Interviewer: The target is FAD synthase from the TACK group of archaea, and the binder is a nanobody, numbered sequentially along its chain.

Target: MDSEESGRKDKIVLAEGTFDLLHYGHIHYLTNAKKAGGENSKLIVIVARDKTVEKLKGRKPIIPEDQRRAIVESLKVVDEAILGYEDMDMGKVIEKIKPDIIALGYDKKEVEEYLKKYVREKNLNIEVIRIGKFGDKEPSSSSSIRKKIIEEYQSQSNSNKSE

Starting nanobody: QVQLVESGGGLVQAGGSLRLSCTASGRTSIIYVIAWFRQAPGKEREFLATVNWDDGSTYYMDSVKGRFTISRDKGKNTVYLQMDSLKPEDTAVYYCTAYHRGFLFLLYWGQGTQVTVSS

Computed backbone of the complex, before any changes:
């Protein structure tokens, strides 16, 4: 039960991602994360650093981290976007942000299970939720966009045509 | 649902070598990348290296490149950190971690194993 001297505590919702090659799937995720906190909620988004992505995937995102953060912060539903820690330690994130809700993408069922256990074992008052998928229309992910661009380039190159 | 256990730490003379192991158990299919970190007394945790669980590709911080080698044996669910030309500055507790597929946070940590390098 949330309470404050001046009234009810507004919920802080935490979302995270790389947000490279922004697409509507990202917007759907963030919009529904904001809604989950209710009226007057604050949506704080952690945007991955270039170095963090490089350590995990072997290459940096297409769009540099400062731009990715600024783009995400410009979205109407986002109250604050910050760059993550280089090691992305969950404990450090929770201590700094003190979220009431952690909102996960639709494909993070195992992460949801892990985080619910983590929250329970650490006796934290945090709700972990998973946001539903945005339709099945393409493009719906940064990797599918990248793949489509590569296929279009290869098709044009194979035809040896210039227009 | 993934547990990681480090082993192979100990006391070693400067210039010596040591191999650490990180054995994963449980739902190892969700592992994307395993990383090694270390933490010296009074210092913040330091990232060292990663290995991709699927294809074995690696990434190293400049501070350990050329001295440390990370590798994995998928059949044994084990990741190794071979540490050569050890220095007293390498004294720390060494941790392995596993990154879940598609999640930015480090979710699974081992207990750590102590490495002490004497001069």
């Amino acid at each position: 039960m949330d309470s404050e001297e001046s009234g009810r505590k507004d919920k802080i919702v935490l979302a995270e991602g790389t947000f490279d090659l922004l697409h509507y799937g990202h917007i759907h995720y963030l919009t529904n994360a904001k809604k989950a906190g209710g009226e007057n909620s604050k949506l704080i988004v952690i945007v991955a650093r270039d170095k963090t992505v490089e350590k995990l995937k072997g290459r940096k995102p297409i769009i540099p981290e400062d731009q990715r953060r600024a783009i995400v912060e410009s979205l109407k539903v986002v109250d604050e976007a910050i760059l993550g820690y280089e090691d992305m330690d969950m404990g450090k994130v929770i201590e700094k942000i003190k979220p009431d809700i952690i909102a996960l993408g639709y494909d993070k069922k195992e992460v949801e299970e892990y985080l619910k256990k983590y929250v329970r074992e650490k006796n934290l008052n945090i709700e972990v939720i998973r946001i539903g998928k945005f339709g099945d229309k393409e493009p719906s992910s940064s990797s599918s966009i990248r793949k489509k661009i590569i296929e279009e380039y290869q098709s044009q190159s194979n035809s040896n045509k210039s227009e | 649902q993934v547990q990681l256990v480090e082993s192979g730490g100990g006391l070693v003379q400067a210039g010596g070598s040591l191999r650490l192991s990180c054995t994963a158990s449980g739902r190892t299919s969700i592992i994307y990348v395993i990383a090694w970190f270390r933490q010296a007394p009074g210092k913040e945790r330091e990232f060292l290296a990663t290995v991709n669980w699927d294809d074995g590709s690696t990434y190293y911080m400049d501070s350990v490149k050329g001295r440390f080698t990370i590798s994995r044996d998928k059949g044994k669910n084990t990741v190794y950190l071979q540490m050569d030309s050890l220095k007293p500055e390498d004294t720390a507790v060494y941790y392995c971690t596993a990154y879940h597929r598609g999640f930015l946070f480090l979710l699974y940590w081992g207990q750590g194993t102590q490495v002490t390098v004497s001069s």

Where is the site?

Designer: The nanobody's CDR3 loop lies in a largely hydrophobic pocket lined by target E16, I46, M88, M90 and V93, flanked by the target helices carrying L56 and Y114. Every structure and binding outcome here is a computer prediction, not a measurement.

Interviewer: With the starting nanobody as the template, what does F105→G do? That CDR3 ring rests against target E16, I46, M88, M90 and V93.

Designer: It gives a large predicted loss, and the mutant cannot be placed reliably on the target. Glycine has no side chain, so it probably leaves the pocket unfilled.

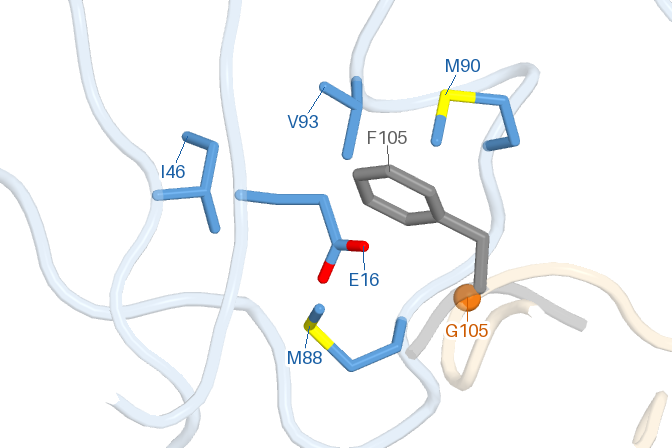
F105→G, with the old side chain in gray, the new residue in orange, and target E16, I46, M88, M90 and V93 in blue. Dashes in these pictures mark polar contacts in a single prediction; the description keeps to bonds found in a majority of the models.

Interviewer: What about Y32→L/Y59→S/G102→Q? In CDR1, Y32 touches target K57 and L56, hydrogen-bonding to the latter's backbone. In CDR2, Y59 hydrogen-bonds to target K51 and lies against E54 and K55. In CDR3, the G102 backbone bonds to target K108.

Designer: Together they are expected to reduce affinity. L32 keeps only its packing on target L56, and S59 finds no lasting partner, though Q102 keeps the backbone bond and leans on target K108. Lost tyrosine contacts could explain this, but no swap is isolated.

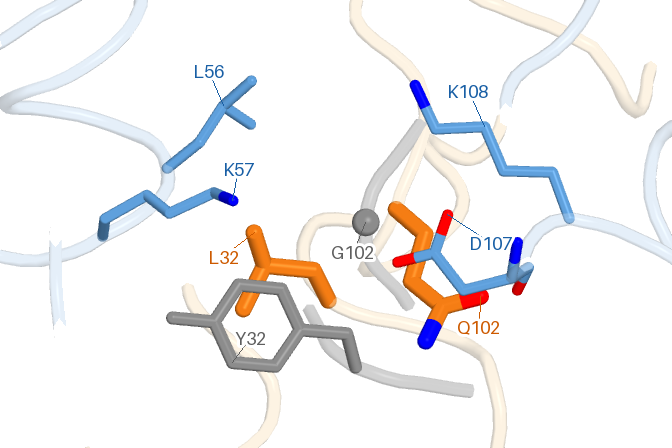
Y32→L/G102→Q beside target L56, K57, D107 and K108.

Interviewer: And G102→A alone, where the backbone bonds to target K108?

Designer: That mutant is inferior by the score, and its placement is uncertain. The loop may need glycine's flexibility or small size here.

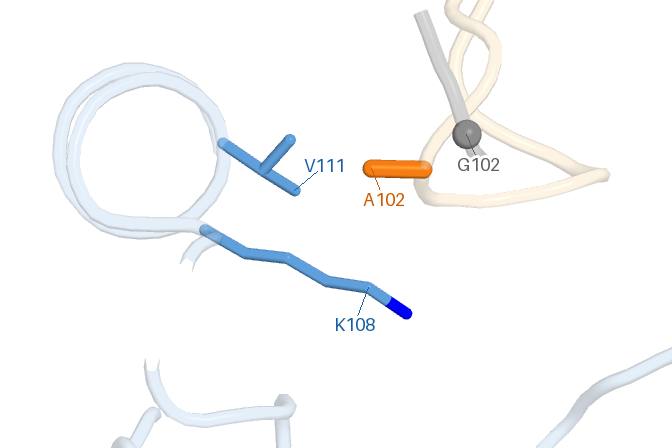
G102→A near target K108 and V111.

Interviewer: Take Y59→L/L107→F/Y108→F. Y59 meets target K51, E54 and K55. In CDR3, L107 touches target V111 and Y114, with a backbone hydrogen bond to the latter, and Y108 also rests on target Y114.

Designer: Binding is predicted to diminish sharply. No dependable pose emerges, so contacts cannot assign the blame. Phenylalanine might crowd the space leucine fits at 107, while leucine at 59 cannot supply tyrosine's hydrogen bond.

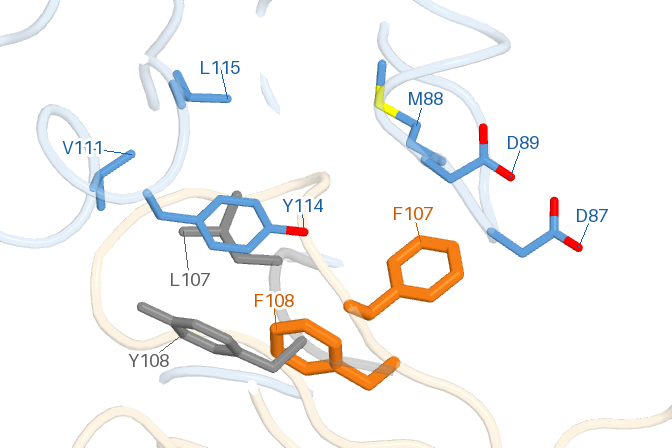
L107→F/Y108→F among target D87, M88, D89, V111, Y114 and L115.

Interviewer: How does R27→K/L104→E fare? R27 in CDR1 forms salt bridges with target E110 and E113, and the binder's L104 in CDR3 touches target E16, G17 and A48.

Designer: It is a predicted loss, with no clear binding geometry. Lysine preserves the positive charge, so I suspect the glutamate, which would be partly buried near the like-charged target E16. Either swap could contribute, though.

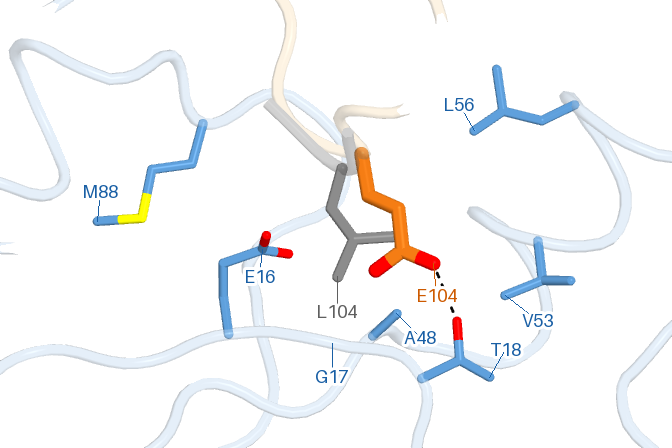
Binder L104→E with target E16, G17, A48 and L56.

Interviewer: Consider F103→K/L107→E. F103 in CDR3 sits among target E16, M90, L104, V111 and L115, while binder L107 covers target V111 and Y114.

Designer: The pair is expected to reduce affinity greatly, and the model settles on no convincing complex. Charged groups are costly to strip of water, which probably makes them poor partners for this mostly nonpolar surface.

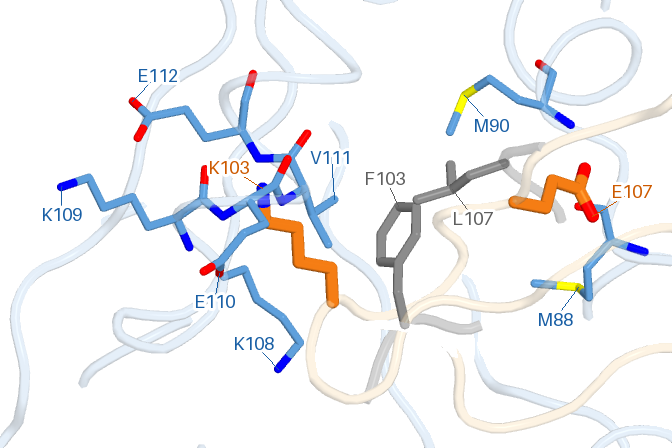
F103→K/L107→E laid onto the template's pose, near target M88, M90, K108, E110 and V111.

Interviewer: What if the only swap is L107→Q, at that contact with target V111 and Y114?

Designer: Predicted affinity falls, and the pose is unreliable. Glutamine is uncharged and roughly leucine's size, which suggests that hydrophobic character matters here.

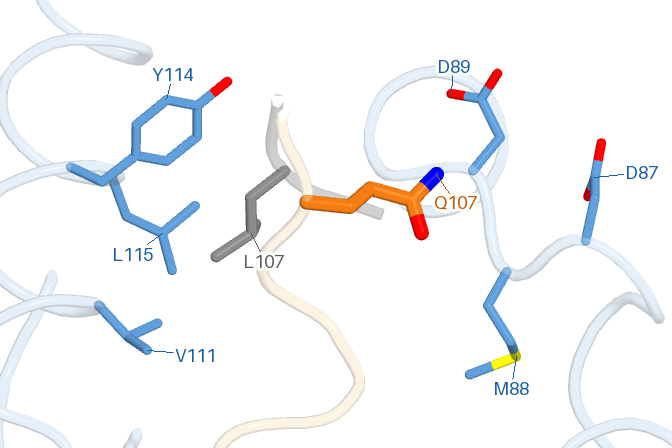
L107→Q laid onto the template's pose, beside target M88, D89, V111 and Y114.

Interviewer: And F103→E by itself, replacing the ring between target E16, M90 and V111?

Designer: It is predicted to diminish binding, with no trustworthy placement. The likely costs are lost aromatic packing and a negative charge close to target E16.

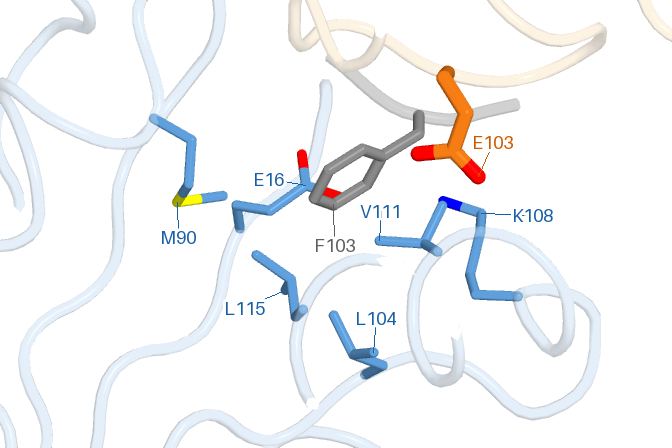
F103→E among target E16, M90, L104, V111 and L115.

Interviewer: How about F103→W, among those same neighbors?

Designer: Predicted affinity is essentially unchanged, so the template stays. Tryptophan touches the same target residues as phenylalanine. The pocket seems to accept a larger ring without rewarding it.

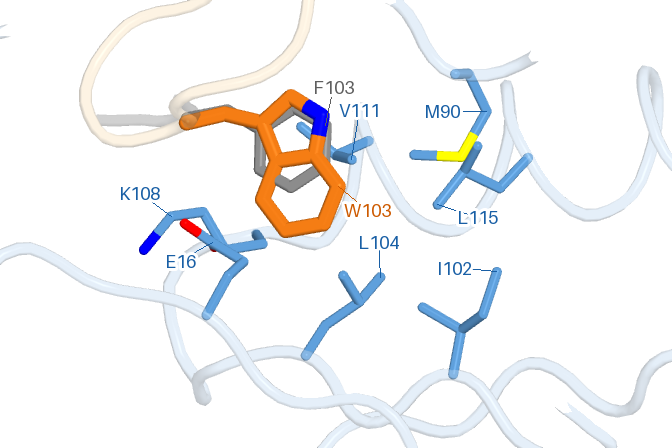
F103→W among target E16, M90, I102, L104, V111 and L115.

Interviewer: What does Y59→W do, where the tyrosine bonds to target K51 and lies along E54 and K55?

Designer: It comes out about level by the score and is not carried forward. W59 gives up the hydrogen bond and rests on target K51 and K55. A broad ring against the lysines' hydrocarbon stems may compensate.

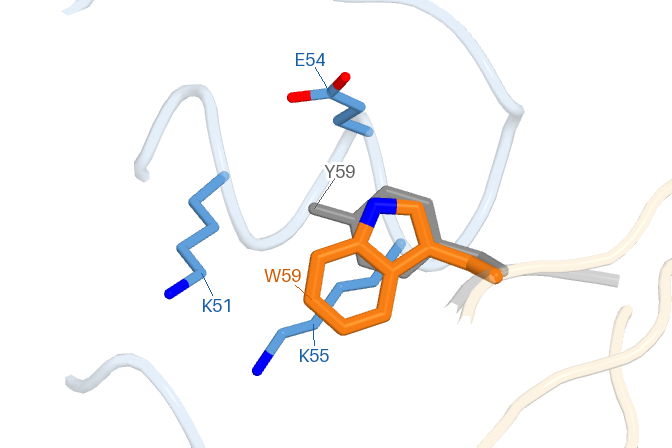
Y59→W beside target K51, E54 and K55.

Interviewer: And Y108→D, replacing the CDR3 ring that leans on target Y114?

Designer: That is a large predicted gain, and the mutant becomes the template. D108 forms a salt bridge with target K122. Binder F47, H100 and F105 pick up contacts with target E86, Y114 and D89, respectively, while some others disappear, including the bridge from binder R45 to target D89. The benefit may come from both the new charge pair and this wider resettling.

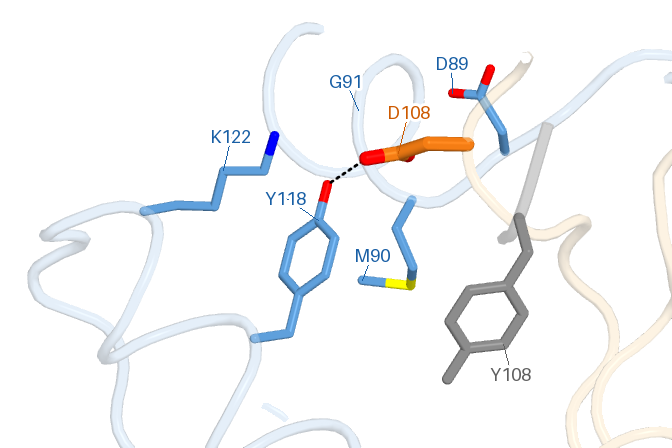
Y108→D, with the earlier binder laid onto the new pose, near target D89, M90, Y118 and K122.

Interviewer: On that template, what about Y99→F? This CDR3 tyrosine touches target L56.

Designer: Removing the hydroxyl is expected to reduce affinity. F99 still touches target L56 and adds T52, so the contacts do not explain the loss.

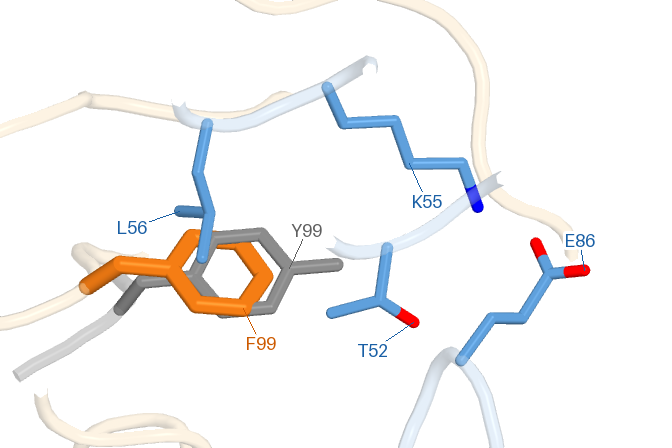
Y99→F near target T52, K55, L56 and E86.

Interviewer: Take N52→Y/F105→M. N52 in CDR2 only grazes target L56, while F105 now contacts target E16, I46, M88, D89, M90 and V93.

Designer: The mutant is far inferior by the score and has no well-defined pose. Flexible methionine may fill the pocket less well than a rigid ring, or the bulky tyrosine may crowd target L56. The two effects cannot be separated.

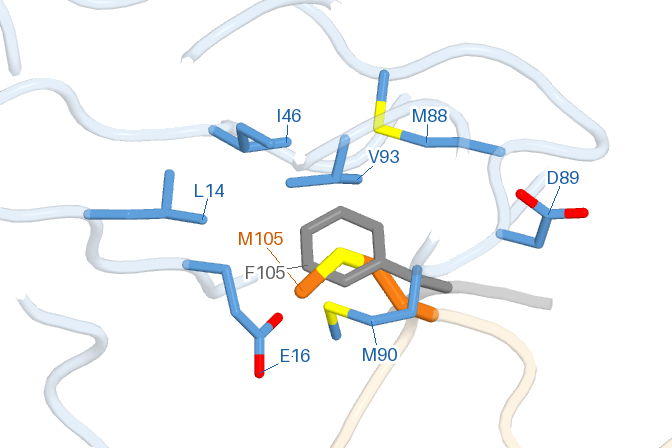
F105→M among target E16, I46, M88, D89, M90 and V93.

Interviewer: What happens with F103→Y/D108→Y? F103 occupies its pocket by target M90 and V111, and D108 pairs with target K122.

Designer: A large predicted loss follows. Y103 keeps the ring's contacts, but Y108 gives up the salt bridge and merely brushes target Y114. Undoing the earlier aspartate swap is the likelier cause, although burying a hydroxyl at 103 could also cost something.

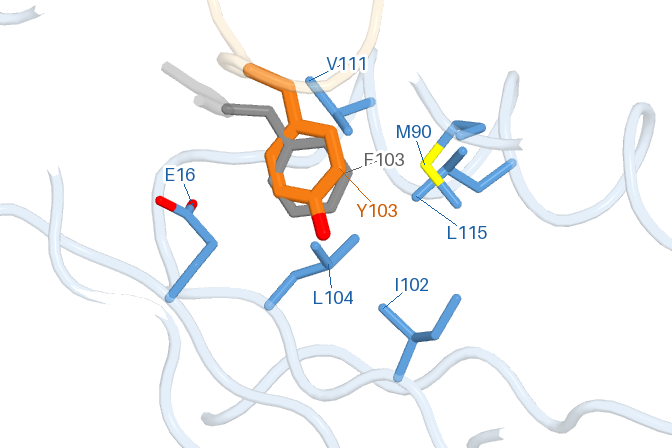
F103→Y among target E16, M90, I102, L104, V111 and L115.

Interviewer: And Y99→F/L106→A? Y99 touches target L56. L106 in CDR3 lies against target D87 and D89, and its backbone bonds to that of target M88.

Designer: This pair is predicted to boost binding, and both swaps join D108 in the template. F99 touches target L56 and M88, while A106 makes backbone hydrogen bonds with target M88 and M90. Since Y99→F alone is a predicted loss on the same template, the alanine appears responsible, alone or in concert with F99. Trimming a greasy side chain beside the aspartates may let the backbones draw closer.

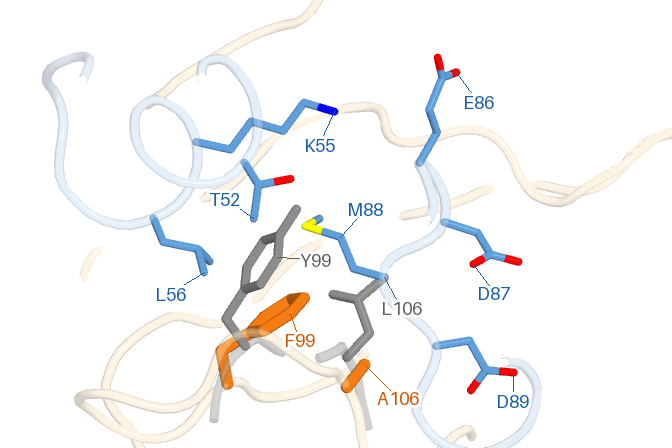
Y99→F/L106→A with target T52, L56, D87, M88 and D89.

Interviewer: How does I30→Q/L104→V/F105→Y fare? In this template, I30 in CDR1 touches target E110 and Y114, binder L104 touches target G17 and A48, and F105 meets target E16, I46, M90 and V93.

Designer: The combination is expected to enhance affinity and becomes the template. Q30 keeps those contacts and adds a hydrogen bond to target Y114, while binder D108 loses one to that residue. V104 rests on target T52 and L56, and Y105 sits among target I46, M88, M90 and V93. The new bond and the repacked loop are both plausible reasons, but no single swap can take the credit.

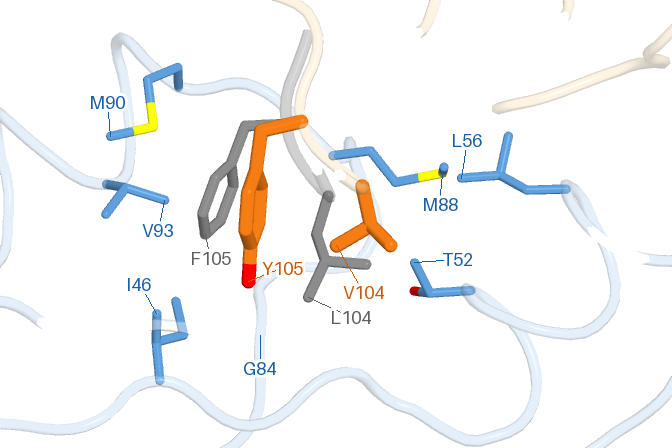
Binder L104→V/F105→Y among target I46, T52, L56, M88, M90 and V93.

Interviewer: Which design is best overall?

Designer: The one carrying I30→Q/Y99→F/L104→V/F105→Y/L106→A/Y108→D. It is far superior to the start by the score, and its interface is modelled with confidence.

Final nanobody: QVQLVESGGGLVQAGGSLRLSCTASGRTSQIYVIAWFRQAPGKEREFLATVNWDDGSTYYMDSVKGRFTISRDKGKNTVYLQMDSLKPEDTAVYYCTAFHRGFVYALDWGQGTQVTVSS

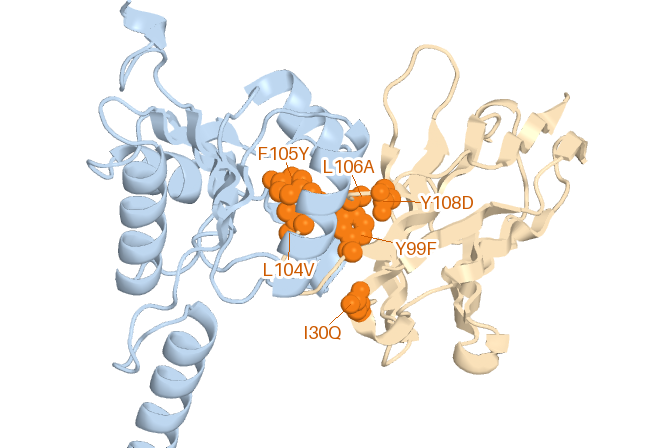
The whole final complex, with the target in pale blue, the binder in pale orange and the side chains that differ from the start as orange spheres.

Interviewer: So what does this target want from a binder?

Designer: The predictions favor a CDR3 with aromatic anchors: phenylalanine or tryptophan at 103, against target M90 and V111, and phenylalanine or tyrosine at 105, against target I46 and V93. Around them they favor glycine at 102, an aliphatic residue at 104, leucine at 107, and alanine at 106, whose backbone pairs with target M88 and M90. Phenylalanine at 99 comes out ahead only alongside that alanine.

At the rim, they favor aspartate over tyrosine at 108, although its salt bridge to target K122 does not persist in the final model. An aromatic residue at 59 suits target K51 and K55, and glutamine at 30 can hydrogen-bond to target Y114. They argue against removing the ring at 105, putting charge at 103 or probably 104, making 107 polar, and adding a side chain at 102.